# Fitting a minibinder to a DUF3883 domain

The site on this DUF3883 domain-containing protein mixes aromatic and aliphatic side chains with charged ones. That poses a chemical problem: a binder gains by covering greasy surface, but pays for any polar group it pulls out of water without supplying a new partner.

The target sequence: MIESKAIEFVAKYYQNLGYSVIDRQKDNVGYDLLVENSIEKLHIEVKGTSGPDRRFFLSRNERRKSEEIPEWRLALVSSALSKPRMKIYTASEMERAFSFDAKCWECTENNQDTSL

The starting binder, a helical protein of 92 residues: SRKELLKELLLRFMDAVDEIMEGLEGEDEDVLEAAAQVYRQVAEEFMKLPGLSPAKSEKLKAIMPRFKNTGADLSEETRKKFEKEFDEVLDQ

Co-folded model of the target and the binder:
């Protein structure tokens, strides 16, 4: 619900600014919306929060995409279910604006090991 | 003057973006449509500015989308920064 509301907000924002907007959530491409006008084509990752705090989880794949694609943007929608406020970041702006705190590990058994 | 016209267009652009946000927040389709129309008019007026070289026109068009990307964070410092960018292009 929060995420879908946030995506709807961001999509309407760009539509009203004259961008074409394509929902890519189901296409497994590492971002949520493709937005394009005559000048630029952006890959928008949308994050939503219920409260006013700008805090979110970013997957390893999403962060990697932010590093690889200059047209990548984070659209963060705070208070998404009440009085939404949006801020959009480039990857470099995101890296400067947020503290990144690791929350999980991917654990893989060693290659030469006992499973053989 | 051209500089004064562009500053007025920038202010109208800022107002239209703010109204788009208000229309979205309030789910007010009439406000949203009116604001989007003003925004499109400002964009068209940029395209018709007399005496602009093609290079300046392209730079001004590039600034407008970047300004939209900071619309939710409308601090006075951010607005003045974009006004400086516009002035810098115009003074070339």
């Amino acid at each position: 619900m929060i995420e879908s509301k946030a995506i709807e907000f961001v999509a309407k924002y760009y539509q009203n600014l004259g961008y074409s907007v394509i929902d890519r959530q189901k296409d497994n491409v590492g971002y949520d919306l493709l937005v394009e006008n005559s000048i630029e084509k952006l890959h928008i990752e949308v994050k939503g929060t219920s409260g006013p705090d700008r805090r979110f989880f970013l997957s390893r794949n999403e962060r990697r995409k932010s590093e690889e694609i200059p047209e990548w943007r984070l659209a963060l929608v705070s208070s998404a279910l009440s009085k939404p406020r949006m801020k959009i970041y480039t990857a470099s702006e995101m890296e400067r604006a947020f503290s990144f705190d690791a929350k999980c590990w991917e654990c893989t058994e060693n290659n030469q090991d006992t499973s053989l | 003057s051209r500089k004064e016209l562009l500053k007025e267009l920038l202010l109208r652009f800022m107002d239209a973006v703010d109204e788009i946000m208000e229309g979205l927040e309030g789910e007010d389709e009439d406000v949203l449509e009116a604001a989007a129309q003003v925004y499109r008019q400002v964009a068209e007026e940029f395209m018709k500015l007399p005496g602009l070289s093609p290079a300046k026109s392209e730079k001004l068009k590039a600034i407008m989308p970047r300004f939209k990307n900071t619309g939710a964070d409308l601090s006075e410092e951010t607005r003045k920064k974009f006004e400086k960018e516009f002035d810098e292009v115009l003074d070339q």

All structures and effects on binding described here are computed, not measured. Replacements are always in the binder, and each design is built from, and compared with, the best design so far.

## The binder's helices and loops

The first design changes A to W at position 36, in helix 2. The starting binder has no reliable placement on the target, so its residues have no contacts to assign. Predicted affinity is lower. The placement stays uncertain with tryptophan, leaving the drop unexplained.

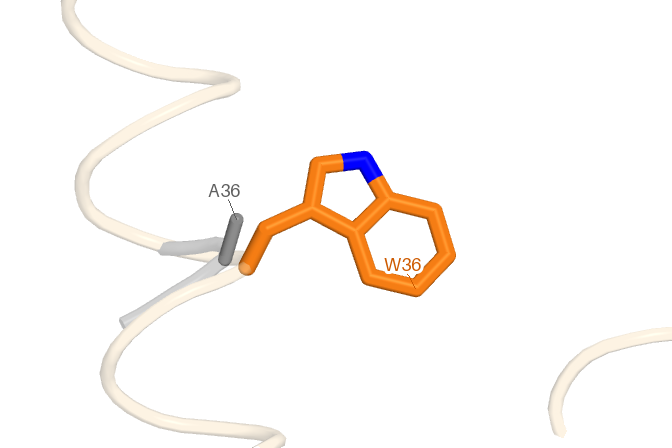
A to W at position 36, with the old binder overlaid on the new pose and no target residue nearby; close-ups show old side chains in gray, new ones in orange and target residues in blue. Here and below, any dashes link polar atoms that lie close in one sampled model; the text follows the consensus of the predictions, so the two can differ.

Next comes M to D at position 21, in helix 1, again without known partners. Predicted affinity falls, and no clear pose emerges. Aspartate is a poor helix former, which may contribute.

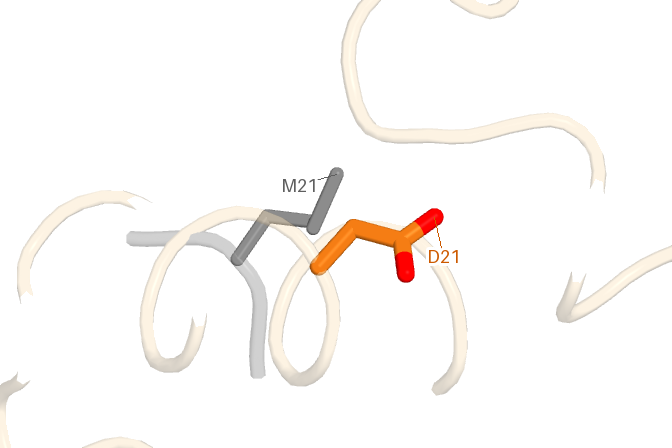
M to D at position 21, with the old binder overlaid on the new pose and no target residue nearby.

Another design combines I to Y at position 20, in helix 1, with K to M at position 61 and K to R at position 68, in helix 3. The result is lower predicted affinity. Docking remains unsettled, and no single replacement can be blamed.

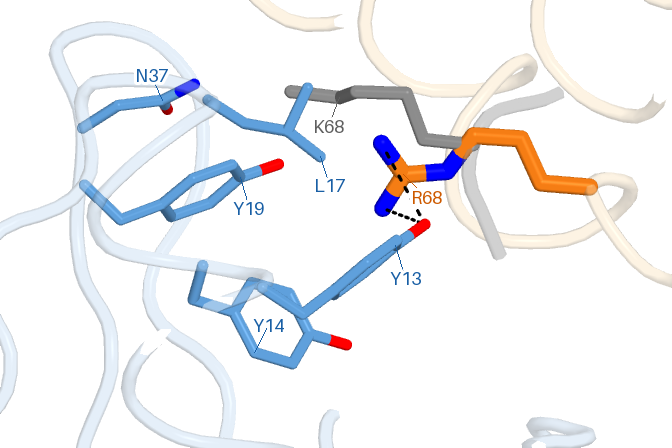
K to R at position 68, with target Y13, Y14, L17 and Y19.

L to M at position 24, in helix 1, comes with two loop replacements, E to K at position 27 and A to P at position 72. Predicted affinity is lower than the start's, with no dependable contacts to say why.

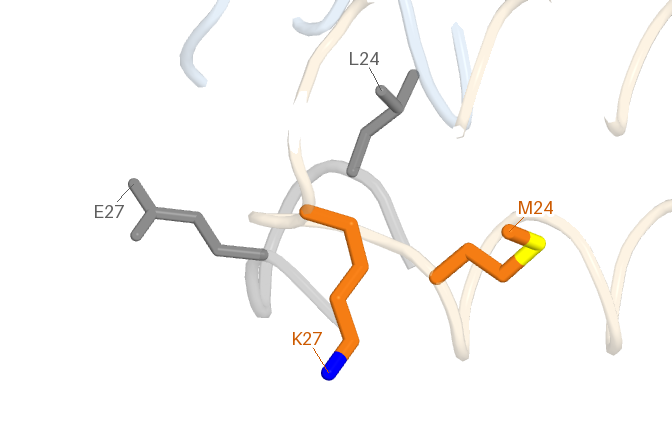
L to M at position 24 and E to K at position 27, with the old binder overlaid on the new pose and no target residue nearby.

The same loop sites now take E to Q at position 27 and A to W at position 72, alongside N to I at position 69 in helix 3. Together they lower predicted affinity, and the binder still has no definite seat.

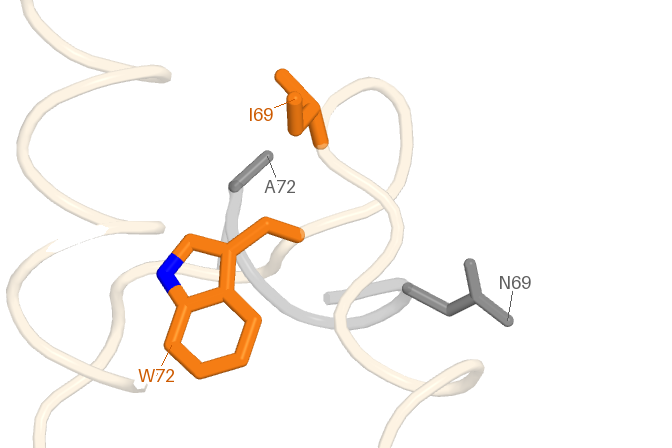
N to I at position 69 and A to W at position 72, with the old binder overlaid on the new pose and no target residue nearby.

On its own, N to F at position 69 swaps a small amide for an aromatic ring. This also gives lower predicted affinity and an unresolved pose, so the start remains the best design so far.

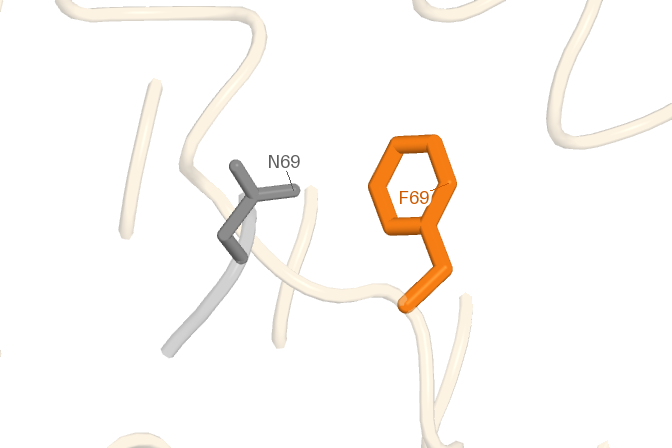
N to F at position 69, with the old binder overlaid on the new pose and no target residue nearby.

One turn earlier in helix 3 is P to A at position 65, where the proline has no assignable contacts. Predicted affinity is far higher, and the replacement is kept. The binder now takes a defined pose, although the alanine only grazes target E40. The benefit is probably structural: proline lacks the backbone NH that a helix uses for hydrogen bonding, and alanine may let helix 3 present its other residues properly.

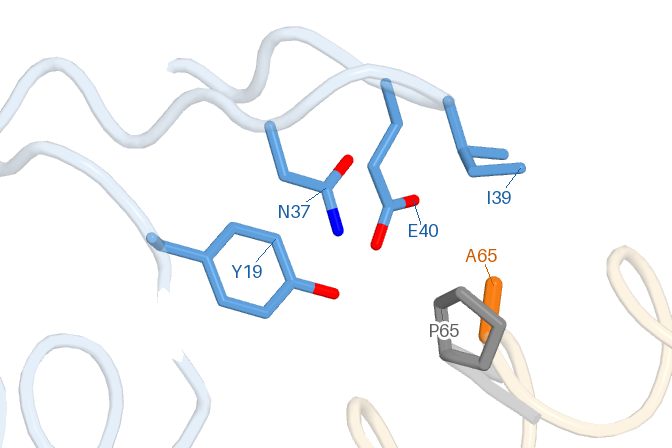
P to A at position 65, with target Y19, N37, I39 and E40.

## Along the target's helix and strands

I to F at position 20 alters a helix 1 residue that rests against target N16. Predicted affinity is far lower. The defined pose is lost, suggesting that a rigid ring does not fit against the target's helix here.

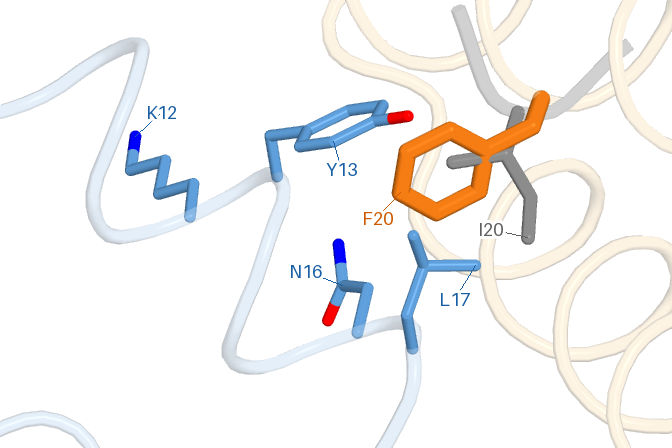
I to F at position 20, with target K12, Y13, N16 and L17.

Binder N69 hydrogen bonds to target Y14 and E40, and N to D at position 69 gives it a negative charge. Predicted affinity drops. The aspartate forms a salt bridge with target R73 and touches target I88, but the old hydrogen bonds go, as does the backbone bond between binder T70 and target I88. Aspartate's side chain cannot donate a hydrogen bond and probably repels target E40.

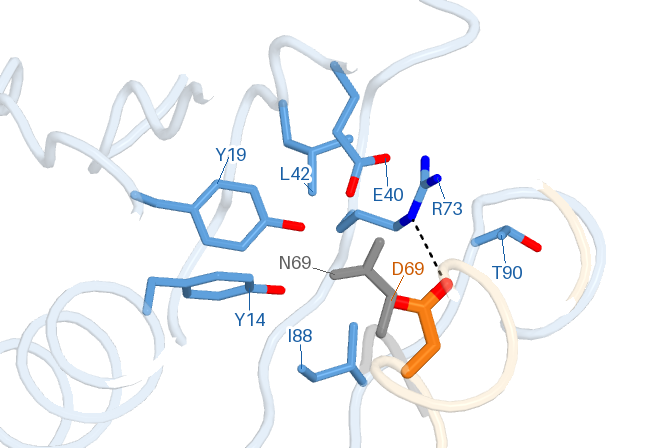
N to D at position 69, with target Y14, E40, R73 and I88.

V to G at position 17 removes a helix 1 side chain that only brushes target Y13 and L17. Predicted affinity falls sharply, and the placement becomes uncertain. Such light contacts hardly explain this; more likely, flexible glycine weakens the helix or its packing within the binder.

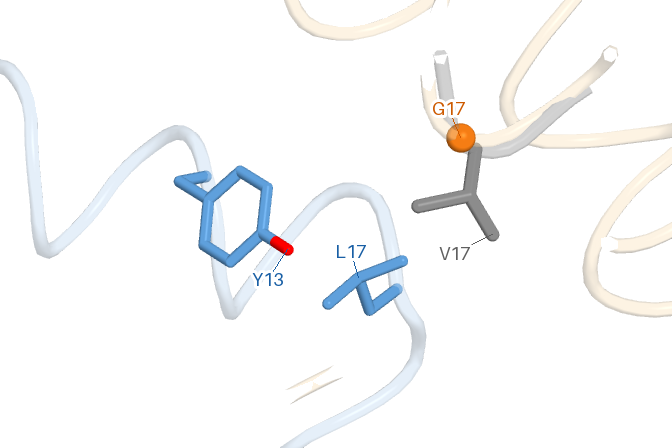
V to G at position 17, with target Y13 and L17.

In the loop after helix 3, A to T at position 72 changes a residue whose backbone pairs with that of target M86. Predicted affinity is higher, and threonine is carried forward. It keeps the pairing, adds a side-chain hydrogen bond to the target M86 backbone, and both touches and hydrogen bonds to target R85. These additions plausibly fasten the loop to the strand. Binder N69 meanwhile trades target Y14 and E40 for target I88.

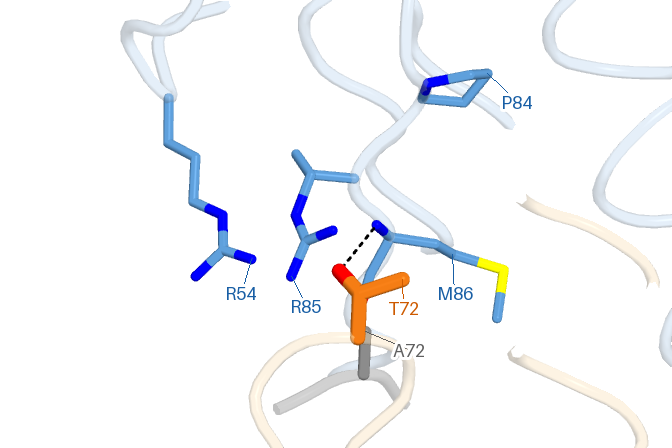
A to T at position 72, with target R54, P84, R85 and M86.

## Around the end of the target's helix

Binder K68 lies against target L17 and hydrogen bonds to target Y19 and, through its backbone, to target Y13. With K to I at position 68, predicted affinity is about the same, so lysine stays. Isoleucine retains the backbone bond and nestles against all three residues. Binder N69 regains its earlier partners while binder M21 loses contact with target F9 and M86, so gains and losses may cancel.

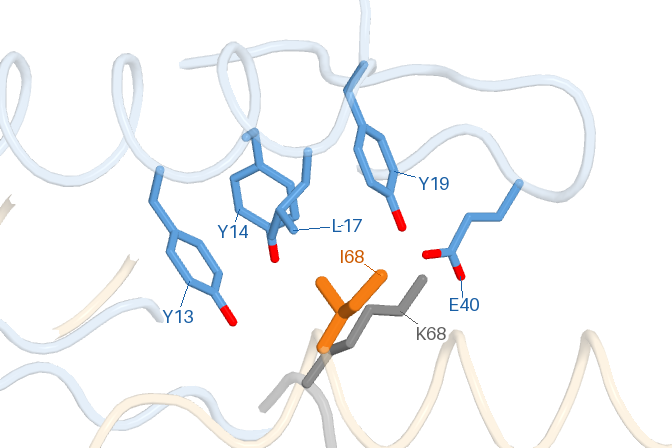
K to I at position 68, with target Y13, L17, Y19 and E40.

Y to H at position 39 replaces a helix 2 ring that leans on target L17. The design has much lower predicted affinity and no trustworthy pose. Histidine is smaller and more polar, and probably covers the leucine poorly.

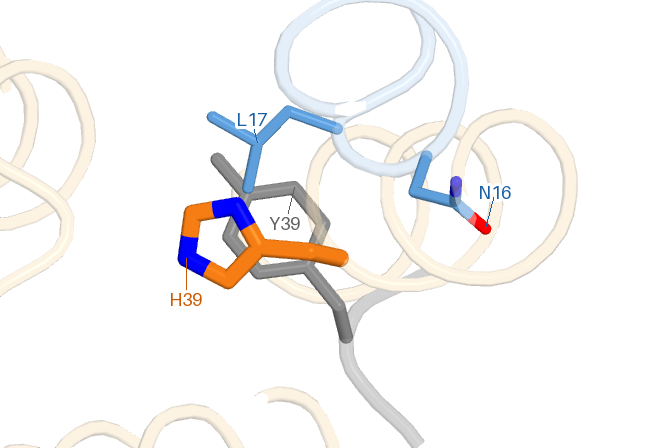
Y to H at position 39, overlaid on the earlier design's pose, with target N16 and L17.

The next design joins V to I at position 17, L to M at position 32 and Y to F at position 39. The valine skims target Y13 and L17, the leucine meets target K12, and the tyrosine covers target L17. Predicted affinity is essentially unchanged, and none is kept. Binder I17 and F39 both contact target L17, while binder M32 meets target N16. This suggests that the ring at position 39 matters more than its hydroxyl, though the other replacements could mask a cost.

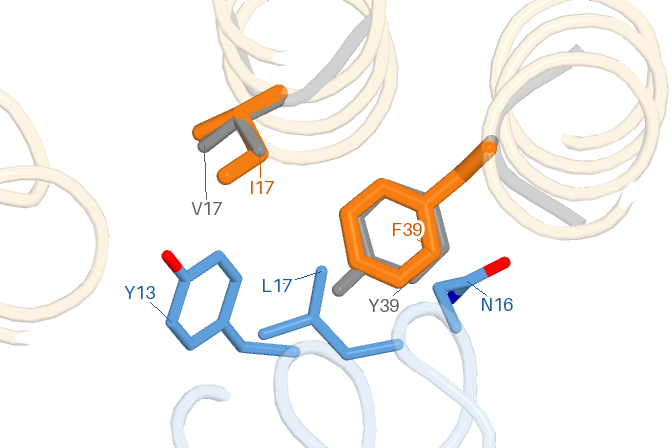
V to I at position 17 and Y to F at position 39, with target Y13, N16 and L17.

Taken alone, L to M at position 32 changes the helix 2 contact with target K12. Predicted affinity holds level, and leucine is retained. Methionine just reaches target N16, and binder D73 exchanges contact with target K87 for a salt bridge to target R85. Either greasy side chain seems acceptable here.

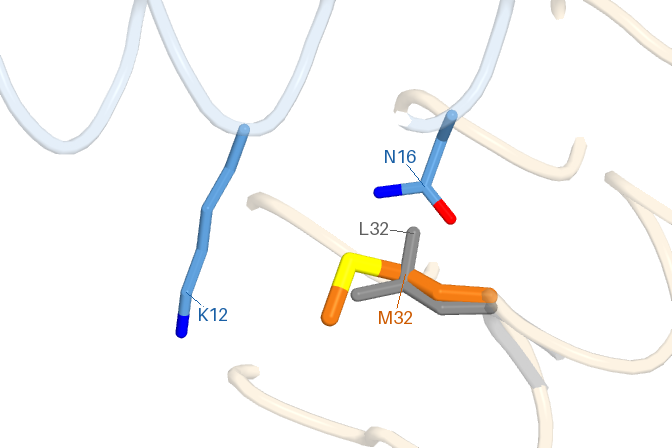
L to M at position 32, with target K12 and N16.

## Helix 1 and the strand-facing loop

E to T at position 25 removes a helix 1 salt bridge to target R85. Predicted affinity rises, making this the best design so far. Threonine settles against target F9, binder D73 takes over the bridge to target R85, and binder M21 leaves target M86. The likely gain is that the binder covers some aromatic surface while the arginine still has a partner.

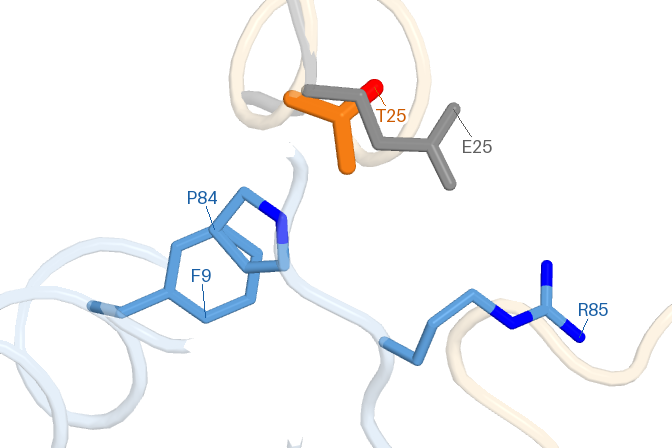
E to T at position 25, with target F9, P84 and R85.

Three side chains shrink together: I to V at position 20, V to A at position 38 and L to V at position 52. The isoleucine touches target Y13 and N16; the others, in helix 2 and a loop, have no lasting target contact. Predicted affinity comes out lower. Binder V20 moves onto target L17, binder M21 and T25 leave target F9, and binder E29 loses its salt bridge to target K12. Altered packing within the binder may be responsible, but the replacements cannot be separated.

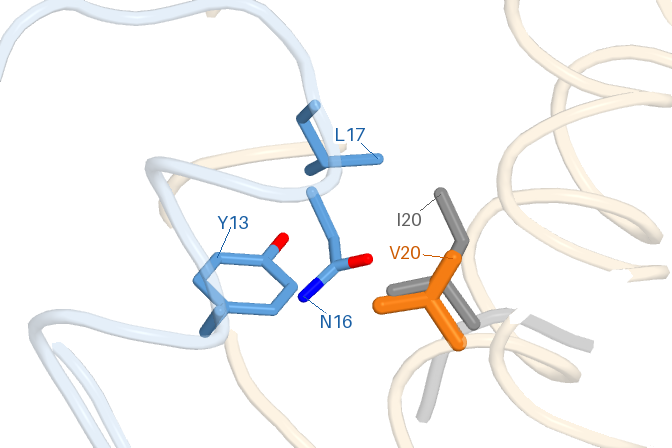
I to V at position 20, with target Y13, N16 and L17.

I to V at position 20 is also tried with M to G at position 21 and K to I at position 68. Beforehand, the isoleucine contacts target Y13 and N16, the methionine target F9 and Y13, and the lysine target Y13, L17, Y19 and, by a salt bridge, E40. Predicted affinity is higher, and all three are kept. Binder V20 sits against target N16 and L17, glycine makes no steady contact, and binder I68 covers target Y13, L17 and Y19. Binder E22 gains a salt bridge to target R85, while binder E29 and L32 let go of target K12. Less bulk may let helix 1 reseat, but the credit belongs to the combination.

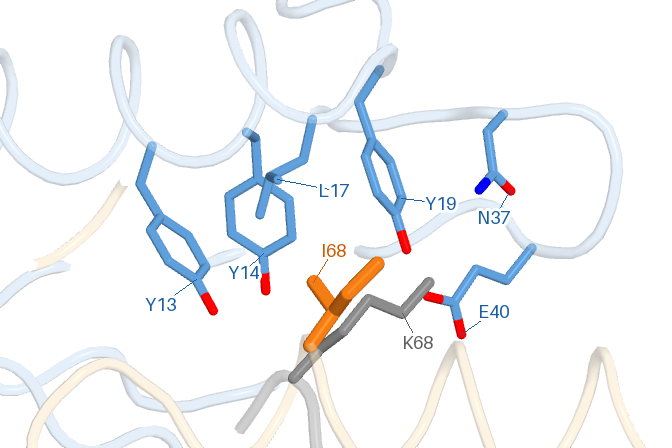
K to I at position 68, with target Y13, Y14, L17, Y19 and E40.

T to N at position 72 changes a residue that now touches target F9, Y13 and M86 and hydrogen bonds to the backbone of that methionine. There is little change in predicted affinity, so threonine stays. Asparagine preserves the bonds to target M86 and the contact with target F9, and also engages target R85. A small side chain that can bond to the strand appears to be enough.

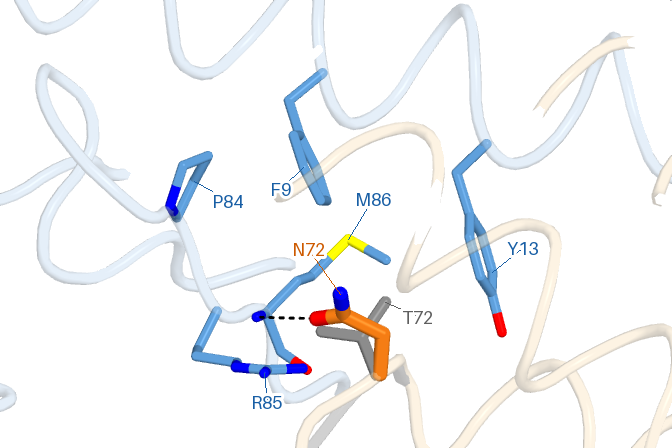
T to N at position 72, with target F9, Y13, R85 and M86.

## The whole interface

The best design overall has far higher predicted affinity than the start, and a confidently modelled interface. It carries I to V at position 20, M to G at position 21, E to T at position 25, P to A at position 65, K to I at position 68 and A to T at position 72.

Its sequence: SRKELLKELLLRFMDAVDEVGEGLTGEDEDVLEAAAQVYRQVAEEFMKLPGLSPAKSEKLKAIMARFINTGTDLSEETRKKFEKEFDEVLDQ

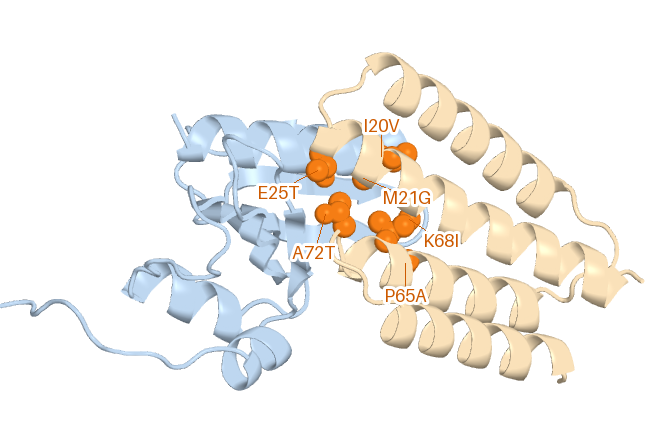
The final complex, with the target in pale blue, the binder in pale orange and side chains that differ from the start as orange spheres.

The predictions favor nonpolar cover for the target's helix. Binder V17, V20, Y39 and I68 surround target L17, while binder L24 lies across target F9, K12 and Y13. Position 20 suits a branched aliphatic residue, position 39 a six-membered aromatic ring, and position 68 either isoleucine or lysine.

Along the target's strands, they favor polar partners. Binder T70 and T72 pair backbones with target I88 and M86, and position 72 benefits from a small hydrogen-bonding side chain. A neutral amide at position 69 serves target Y14 and E40. Binder E22 and D73 balance target R85, while threonine at position 25 meets the neighboring target loop at K83 and P84.

The predictions argue against proline at position 65, glycine at 17, an aromatic ring at 20, histidine at 39 and aspartate at 69. Positions 17 and 65 deserve particular care, since even a residue that hardly meets the target may hold a binding helix in shape.